# Substitutions in a minibinder for MTA/SAH nucleosidase

The target is MTA/SAH nucleosidase from Tumebacillus, possibly a single domain of it.

Target sequence: MDAIIFDVDGTLFQTEKVALPAYRQTFEQLRRPLPSDEAILNTFGMTIPEVWETLLPDASMDERDKANELLAKAEIELMQTGTGNLYPGVKNTLQTLRERGVKLFTASNGELRYVETVIETQGLAPLFDKLYCAGAYKTEKKEELVHLILQEQHLNEKKTAMVGDRKSDITAGKKNFLLTIGCDFGFGNAHELDGADLLITSFDQLLIKVKYSQIERK

Starting binder sequence: MEYFKFEVFNIMEGGKPVTEFVIVGTKDEDIDKVAERVRERIPGVKVKFLMDEDGYPALAVEVPSKDAKKKKKIVLKVVEEVEEEVEEEEQ

Predicted complex (target, then binder):
């Protein structure tokens, strides 16, 4: 394995601990009824236009733009003041993968400032070779972003894995002929990961899954 | 140079800390011998058969992390015994 591409929300970062209070602040400022926690959680991993089409379907584009600015500000401030956690084992696992010579990248559907703030406030910045996101590269589908990573970094798809918790992550990996690893601990519903080549129930299982393949004997 | 490569991984399975001892060999029959003897000395132990990136056969022996120090000694003794037998056959 030469490289691994990670989703951020629901894969590295327990997003709900920042996003739920950030959405509360945002909807209070908009003077709009707060969506349920379930409705908010179901948007994790979506692109920014998809989020606001889901949560504010009747709002103007100007109001959706304002909502996104308020949310981004609230999330950044919460993370900078210590809100937010990685999943157990993320930092140690990434450190160990780096020590093995594995190149590490993100592929997020979000904005660059958000991704950078997660990575910086969680102490992961020295572990990633580069952070990629839809907001910075103006991609619409995650497979386009993943393809761009492969091209820009000159990666062999047969020695690269995609790790994520949503169907879009698995689809993006499959369409780029990557090994696909689904995170059963993230935000995806029961069947979003069905097409993944491998499943992990904790992040540290990557240390075995990317180095060894399980085989059947006896 | 050692005939077997030995690695230790600490992971979570079902919310419980688990330690995996990974033994990499060169031949399936050597890994099968290790697996058989580990099962004899640690009854009920969970084992998984693996293949590394280069196509070499490997074995994962999984134990609760609380038992890892004690069980590591048993697993290493099995590995050493099989390694000695393989070296004698190659002489």
């Amino acid at each position: 394995m030469d490289a691994i591409i990670f989703d951020v929300d629901g894969t590295l970062f327990q997003t709900e601990k920042v996003a739920l209070p950030a959405y509360r602040q945002t909807f209070e400022q908009l003077r709009r009824p707060l969506p349920s926690d379930e409705a908010i959680l179901n948007t994790f991993g979506m692109t920014i236009p998809e989020v606001w089409e889901t949560l504010l379907p009747d709002a103007s584009m100007d109001e959706r733009d304002k909502a996104n600015e308020l949310l981004a500000k609230a999330e950044i401030e919460l993370m900078q003041t210590g809100t937010g956690n990685l999943y157990p084992g993320v930092k140690n696992t990434l450190q160990t993968l780096r020590e093995r010579g594995v190149k590490l990248f993100t592929a997020s559907n979000g904005e660059l400032r958000y991704v950078e703030t997660v990575i910086e406030t969680q102490g992961l910045a020295p572990l990633f070779d580069k952070l990629y996101c839809a907001g910075a590269y103006k991609t619409e589908k995650k497979e386009e972003l993943v393809h761009l990573i492969l091209q820009e970094q000159h990666l062999n798809e047969k020695k690269t894995a995609m790790v994520g918790d949503r169907k879009s992550d698995i689809t993006a990996g499959k369409k780029n002929f990557l090994l696909t690893i689904g995170c059963d601990f993230g935000f995806g519903n029961a069947h979003e990961l069905d097409g993944a080549d491998l499943l992990i129930t904790s992040f540290d299982q990557l240390l075995i899954k990317v180095k060894y393949s399980q085989i059947e004997r006896k | 140079m050692e005939y077997f490569k030995f690695e230790v991984f600490n992971i979570m399975e079902g919310g419980k800390p688990v330690t995996e001892f990974v033994i990499v060999g060169t031949k399936d029959e050597d890994i099968d011998k290790v697996a058989e003897r580990v099962r004899e000395r640690i009854p009920g132990v969970k084992v998984k058969f693996l293949m590394d990136e280069d196509g070499y056969p490997a074995l994962a022996v999984e134990v609760p992390s609380k038992d890892a120090k004690k069980k590591k000694k048993i697993v290493l003794k099995v590995v050493e015994e099989v390694e000695e037998e393989v070296e004698e056959e190659e002489q």

All structures and binding outcomes described here are computed predictions, not measurements.

1. Leu50Ile/Asp52Pro reduces predicted binding relative to the starting binder, which remains the baseline. Both positions lie in the binder's third strand, where Leu50 packs against target Tyr212 and Gln214, and Asp52 against Tyr212. The variant has no reliable pose. Proline lacks an amide hydrogen and restricts the backbone, so it may distort a strand that pairs with the target, although the altered branching at position 50 could also matter.

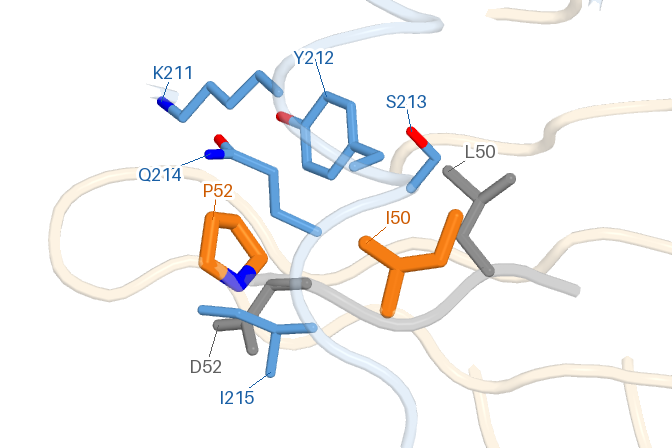
Leu50Ile/Asp52Pro beside target Lys211 to Ile215, with old side chains in gray, new ones in orange and target residues in blue. The close-ups each come from a single predicted structure, whose polar contacts are dashed; only those that persist from model to model count as bonds in the text.

2. With Lys5Glu/Glu20Tyr, computed binding goes up, and this design becomes the baseline. Position 5, in the first strand, makes no consistent target contact with either side chain. Position 20, in the second strand, rests against target Ile208 before and after, and an aromatic ring plausibly covers that nonpolar side chain better than a carboxylate does. The gain belongs to the pair, however, and comes despite binder Lys48 losing its packing against target Gln214.

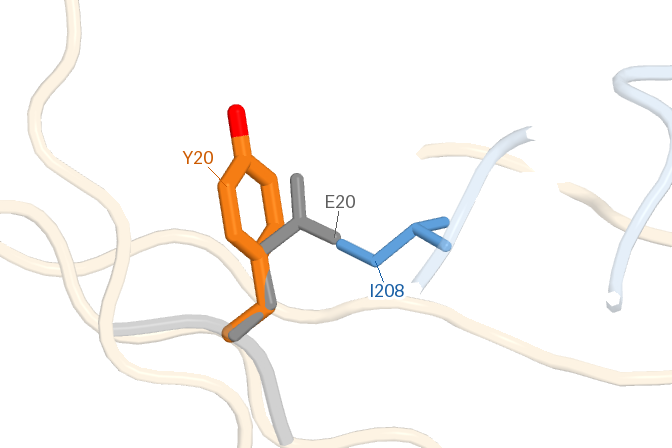
Glu20Tyr beside target Ile208.

3. Arg39Gln/Met51Phe gives a predicted loss and is set aside. In the binder's first helix, Arg39 only grazes target Lys218, and glutamine makes no lasting contact. Phe51 keeps methionine's backbone hydrogen bond with target Ser213 and its packing against Ile215, but binder Phe49 no longer packs against Ile215. The rigid ring may crowd its neighbor on the third strand.

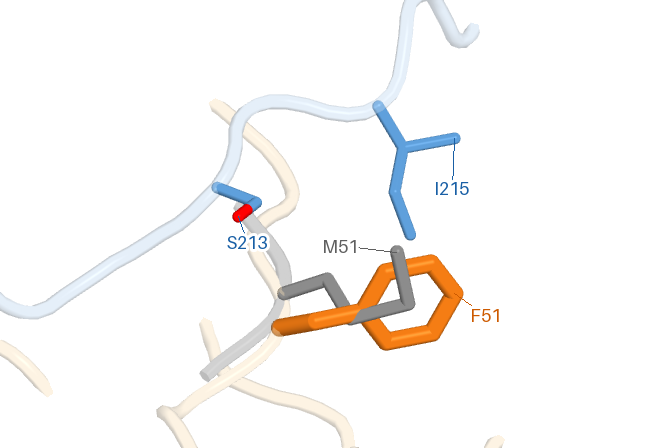
Met51Phe with target Ser213 and Ile215.

4. Glu7Asp/Lys48Glu is expected to be a much weaker binder, and the baseline stands. From the first strand, Glu7 forms a salt bridge with target Lys211 and a hydrogen bond with Tyr212, while Lys48 only brushes Gln214. The variant cannot be placed with confidence. One substitution shortens an acidic side chain and the other reverses a charge at the interface's edge, and this design cannot separate their effects.

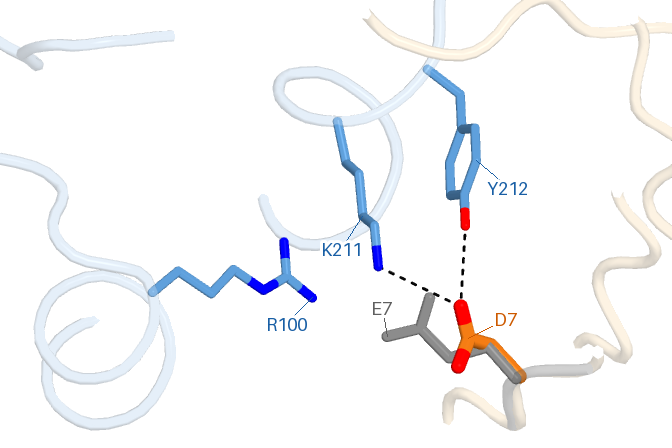
Glu7Asp with target Arg100, Lys211 and Tyr212.

5. Ile11Leu/Val24His lowers computed binding and is not kept. Leucine preserves the first strand's packing against target Asp204, Gln205 and Ile208. In the second strand, Val24 packs against target Tyr212, whereas the more polar histidine scarcely reaches it. Binder Phe9 also loses Tyr212 and Met12 loses its backbone hydrogen bond to Asp204, although Lys48 regains Gln214. A looser fit around the tyrosine is one possible cause.

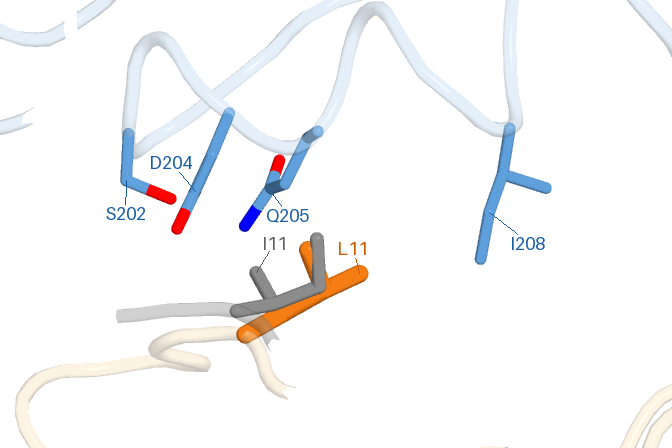
Ile11Leu with target Ser202, Asp204, Gln205 and Ile208.

6. For Glu7Gln/Asp52Gln, predicted binding falls sharply, so neither substitution is retained. No dependable pose emerges. Glutamine has the reach of Glu7 and can form hydrogen bonds, but it cannot make a salt bridge with target Lys211. The missing charge may explain the loss, though replacing Asp52 also removes an acid that lies against target Tyr212.

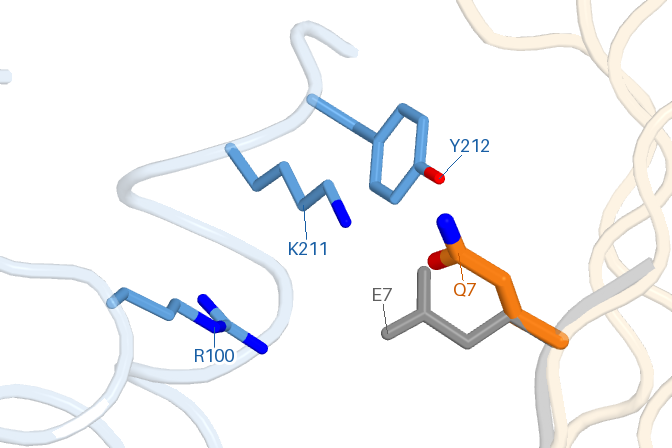
Glu7Gln, laid onto the baseline's pose, with target Arg100, Lys211 and Tyr212.

7. Glu7Arg/Arg39Met brings a large predicted loss and leaves the baseline in place. The position of the binder becomes uncertain. Arginine puts a positive charge where glutamate paired with target Lys211, presumably exchanging attraction for repulsion. Arg39 has only a marginal contact with target Lys218 to lose, making position 7 the likelier cause.

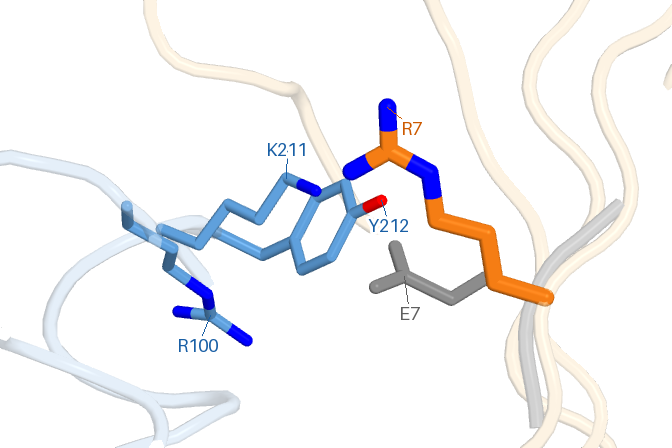
Glu7Arg, laid onto the baseline's pose, with target Arg100, Lys211 and Tyr212.

8. With Lys48Tyr/Glu53Met, computed binding goes down steeply, and the design is dropped. Glu53, in the loop after the third strand, hydrogen-bonds to the backbone of target Met1, a role that a methionine side chain fills poorly. Tyrosine meanwhile sets a bulky ring where Lys48 skims target Gln214. Without a credible pose for the variant, either explanation remains possible.

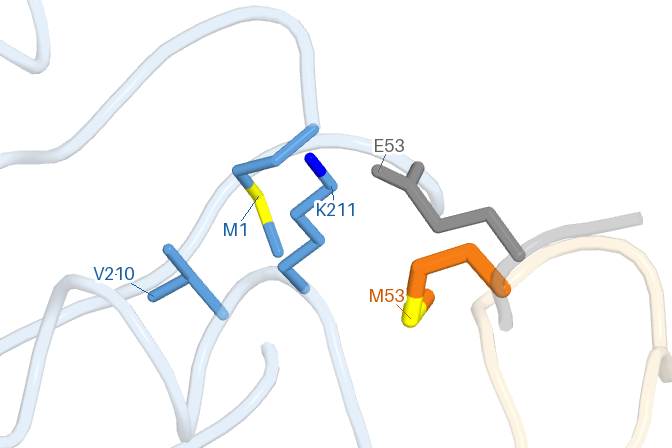
Glu53Met with target Met1, Val210 and Lys211.

9. Phe9Leu/Glu53Arg is expected to bind more weakly than the baseline and is discarded. Phe9, in the first strand, packs against target Leu207, Ile208 and Tyr212; leucine keeps the first two but loses the tyrosine. Arg53 gives up the bond to target Met1. It instead hydrogen-bonds to the backbone of Lys209 and Val210, and makes both a backbone bond and a packing contact with Lys211. These new contacts yield no net benefit, perhaps because they bring a positive side chain close to target lysines.

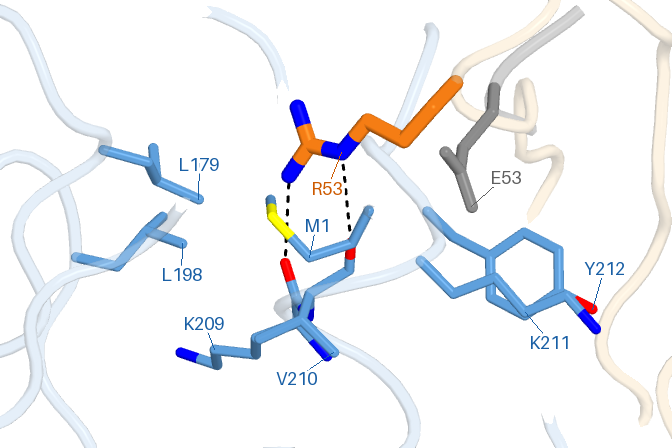
Glu53Arg with target residues including Met1, Lys209, Val210 and Lys211.

10. Predicted binding is reduced by Ile11Met/Met12Lys, and the baseline holds. Met11 touches the same target residues as isoleucine: Asp204, Gln205 and Ile208. At position 12, backbone hydrogen bonds to target Ser202 and Asp204 give way to one with Gln205. This suggests a small shift at the end of the first strand, which either substitution could cause.

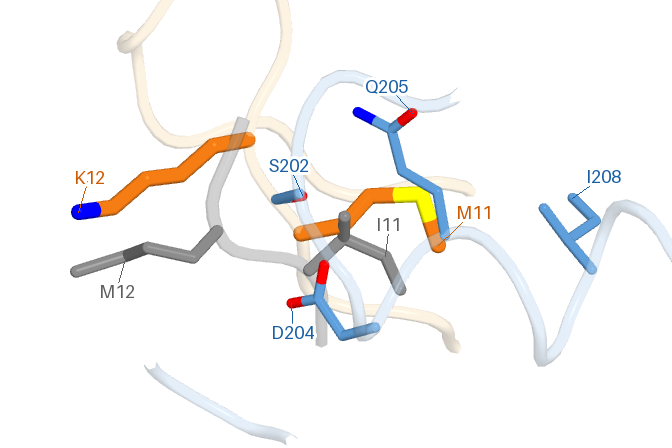
Ile11Met/Met12Lys with target Ser202, Asp204, Gln205 and Ile208.

11. Glu7Lys/Asp52Leu makes computed binding far weaker and is not carried forward. The variant has no well-defined pose. Lysine, like arginine in design 7, would confront target Lys211 with a like charge, while leucine replaces the small acid against Tyr212. The outcome is consistent with a need for negative charge at position 7, though position 52 may contribute.

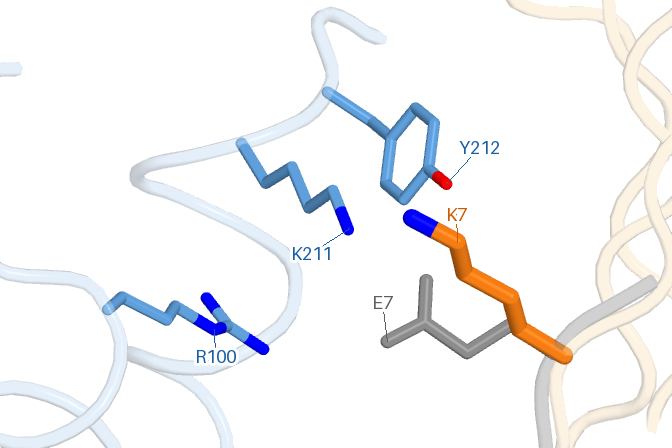
Glu7Lys, laid onto the baseline's pose, with target Arg100, Lys211 and Tyr212.

12. Phe9Glu/Glu13Gln produces a large predicted loss and is set aside. No reliable pose is found. Glu13, in the first strand, makes only slight contact with target Gln205, so its replacement seems the milder change. Glutamate at position 9 would press a charge against target Leu207 and Ile208, probably stripping it of water without supplying a compensating partner.

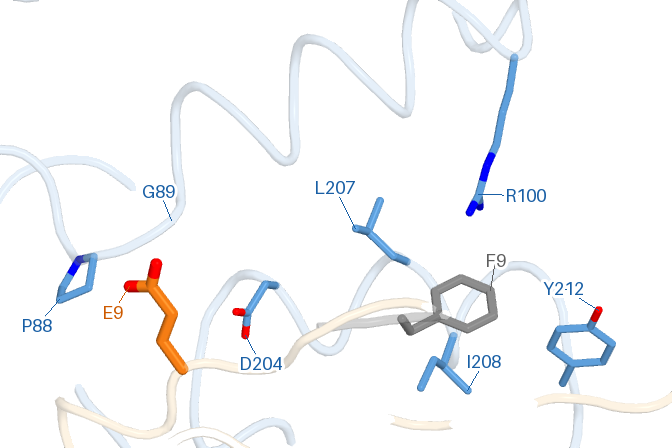
Phe9Glu, laid onto the baseline's pose, with target residues including Leu207, Ile208 and Tyr212.

13. Met1Trp/Ile11Val improves predicted binding and becomes the baseline. The binder's first residue has no stable contact with the target as either methionine or tryptophan. Val11 keeps the packing against target Asp204 and Gln205 but no longer reaches Ile208. The contacts do not explain the gain. Valine and isoleucine both branch at the beta carbon, which suits a strand and may distinguish them from the leucine and methionine tried earlier.

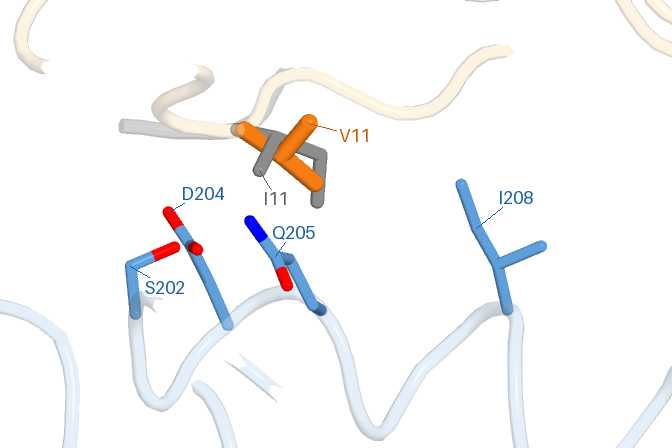
Ile11Val with target Ser202, Asp204, Gln205 and Ile208.

14. Phe6Met/Phe9Val gives a predicted gain, and both substitutions enter the baseline. Position 6, in the first strand, has no regular target contact before or after. Val9 retains target Leu207 and Ile208 and relinquishes Tyr212, against which binder Glu7 now packs. A compact side chain that favors strands may suit this patch. Leucine loses the same tyrosine contact in design 9, so that loss alone does not decide the outcome.

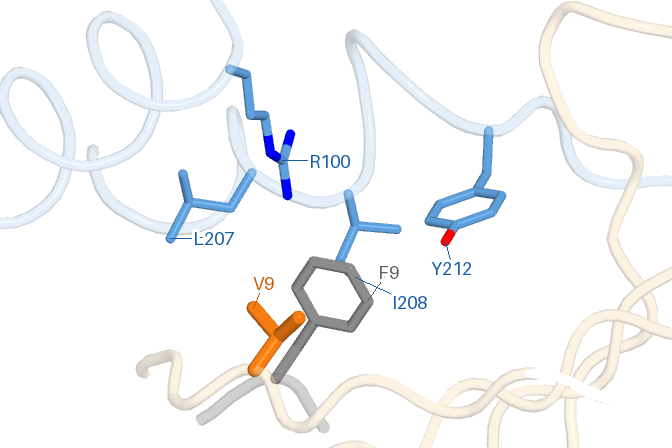
Phe9Val with target Arg100, Leu207, Ile208 and Tyr212.

15. With Lys48Thr/Met51Lys, computed binding goes down, and the baseline stays. Thr48 packs against target Gln214, which lysine only grazed. Lys51 preserves the backbone hydrogen bond with target Ser213 and the packing against Ile215, as its long hydrocarbon stem can stand in for methionine. Nothing in these contacts accounts for the loss.

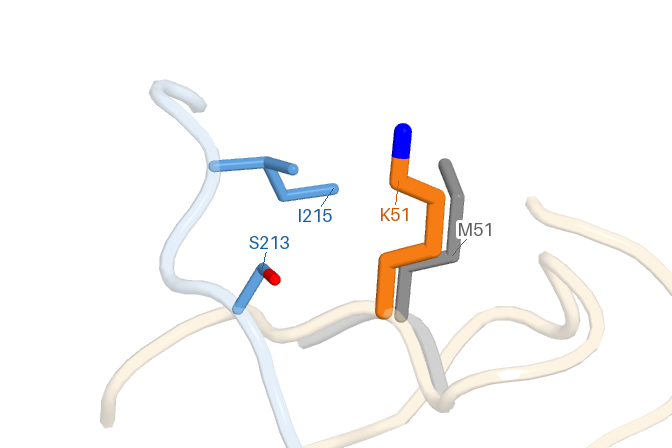
Met51Lys, from the Lys48Thr/Met51Lys design, with target Ser213 and Ile215.

16. Met51Lys/Glu62Ile is expected to be a stronger binder and takes over as the baseline. Lys51 again keeps both contacts, with target Ser213 and Ile215. Position 62, in the fourth strand, makes no persistent target contact in either form, and binder Glu7 loses its packing against Tyr212. Since design 15 shares Met51Lys, the opposite outcomes trace to the accompanying substitutions. Isoleucine may stabilize the binder's sheet, Lys48 may be worth keeping, or both.

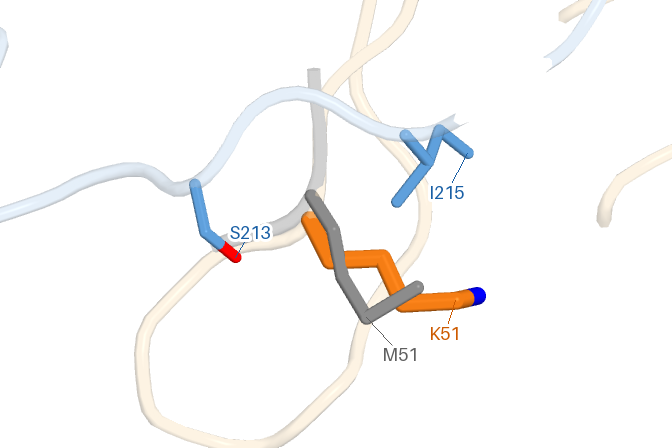
Met51Lys, from the Met51Lys/Glu62Ile design, with target Ser213 and Ile215.

17. Glu7Phe/Asp28Gly greatly reduces predicted binding and is discarded. In this baseline, Glu7 forms salt bridges with both target Arg100 and Lys211 and hydrogen-bonds to Tyr212. Phenylalanine makes none of these bonds and packs against Ile208 instead. Glycine removes a faint contact between the first helix and target Arg217. The binder shifts, separating Val9 from target Leu207, and Val11 and Met12 from Asp204. This suggests that Glu7 helps hold the whole first strand in position.

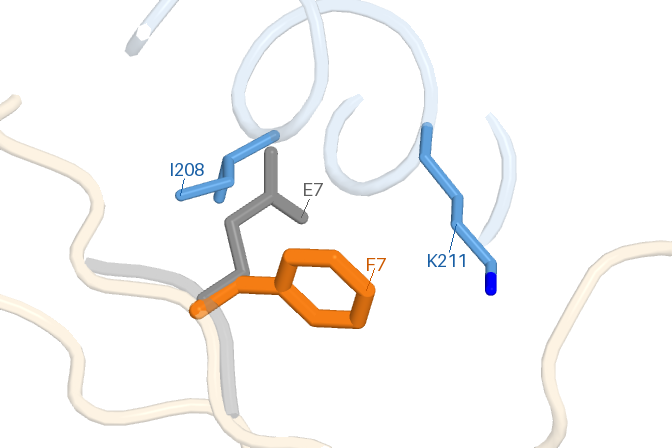
Glu7Phe with target Ile208 and Lys211, the baseline binder laid onto the variant's pose.

18. Glu7Asp/Met12Ala yields a predicted loss, so the baseline is retained. Aspartate keeps the salt bridges with target Arg100 and Lys211 and the hydrogen bond with Tyr212. The backbone of position 12 still bonds to Asp204 but exchanges Gln205 for Ser202. The shorter acid may make its bonds with poorer geometry, or alanine may support the strand less well. Since Asp7 can hold these contacts, the much larger loss in design 4 may owe something to Lys48Glu or to that earlier baseline.

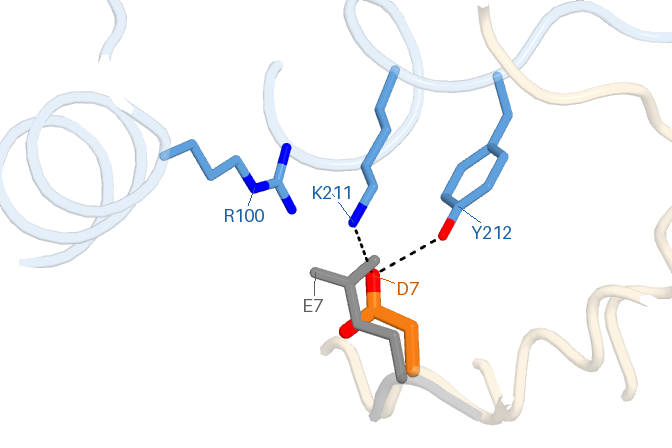
Glu7Asp, from the Glu7Asp/Met12Ala design, with target Arg100, Lys211 and Tyr212.

Design 16 is the best overall, carrying Met1Trp/Lys5Glu/Phe6Met/Phe9Val/Ile11Val/Glu20Tyr/Met51Lys/Glu62Ile. Its interface is modelled with confidence, and it is expected to be a much stronger binder than the starting sequence.

Final binder sequence: WEYFEMEVVNVMEGGKPVTYFVIVGTKDEDIDKVAERVRERIPGVKVKFLKDEDGYPALAVIVPSKDAKKKKKIVLKVVEEVEEEVEEEEQ

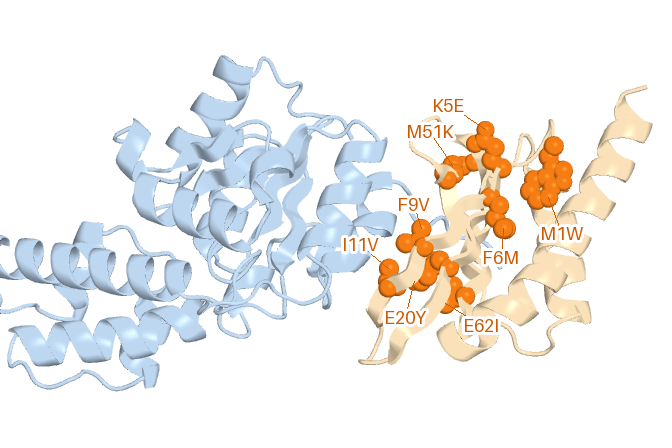
The final complex, with the target in pale blue, the binder in pale orange and side chains that differ from the start as orange spheres.

The predictions favor a binder that grips the target's C-terminal helix and the loop beyond it. The clearest preference is for glutamate at binder position 7, facing target Arg100, Lys211 and Tyr212. Every design that replaces it loses predicted binding, and heavily so whenever the negative charge is removed. Along the helix, the favored arrangement has valine at position 9 against Leu207 and Ile208, valine at 11 against Asp204 and Gln205, and tyrosine at 20 against Ile208. The backbone of binder Met12 bonds to Asp204 and Gln205.

Binder Val22, Leu50 and Asp52 surround target Tyr212, while the backbones of Phe49 and Lys51 pair with target Ile215 and Ser213. Position 51 accepts a long, flexible side chain, either methionine or lysine. At the edges, binder Asp32 forms a salt bridge with target Arg217, and Glu53 bonds to the backbone of target Met1.

The predictions disfavor a neutral or positive residue at position 7, a charge at 9 and proline in the pairing strand. More tentatively, they disfavor histidine at 24, phenylalanine at 51 and replacement of Met12, Lys48, Asp52 or Glu53. All substitutions come in pairs, and each improved design includes one with no steady target contact, so these preferences are inferences about individual positions.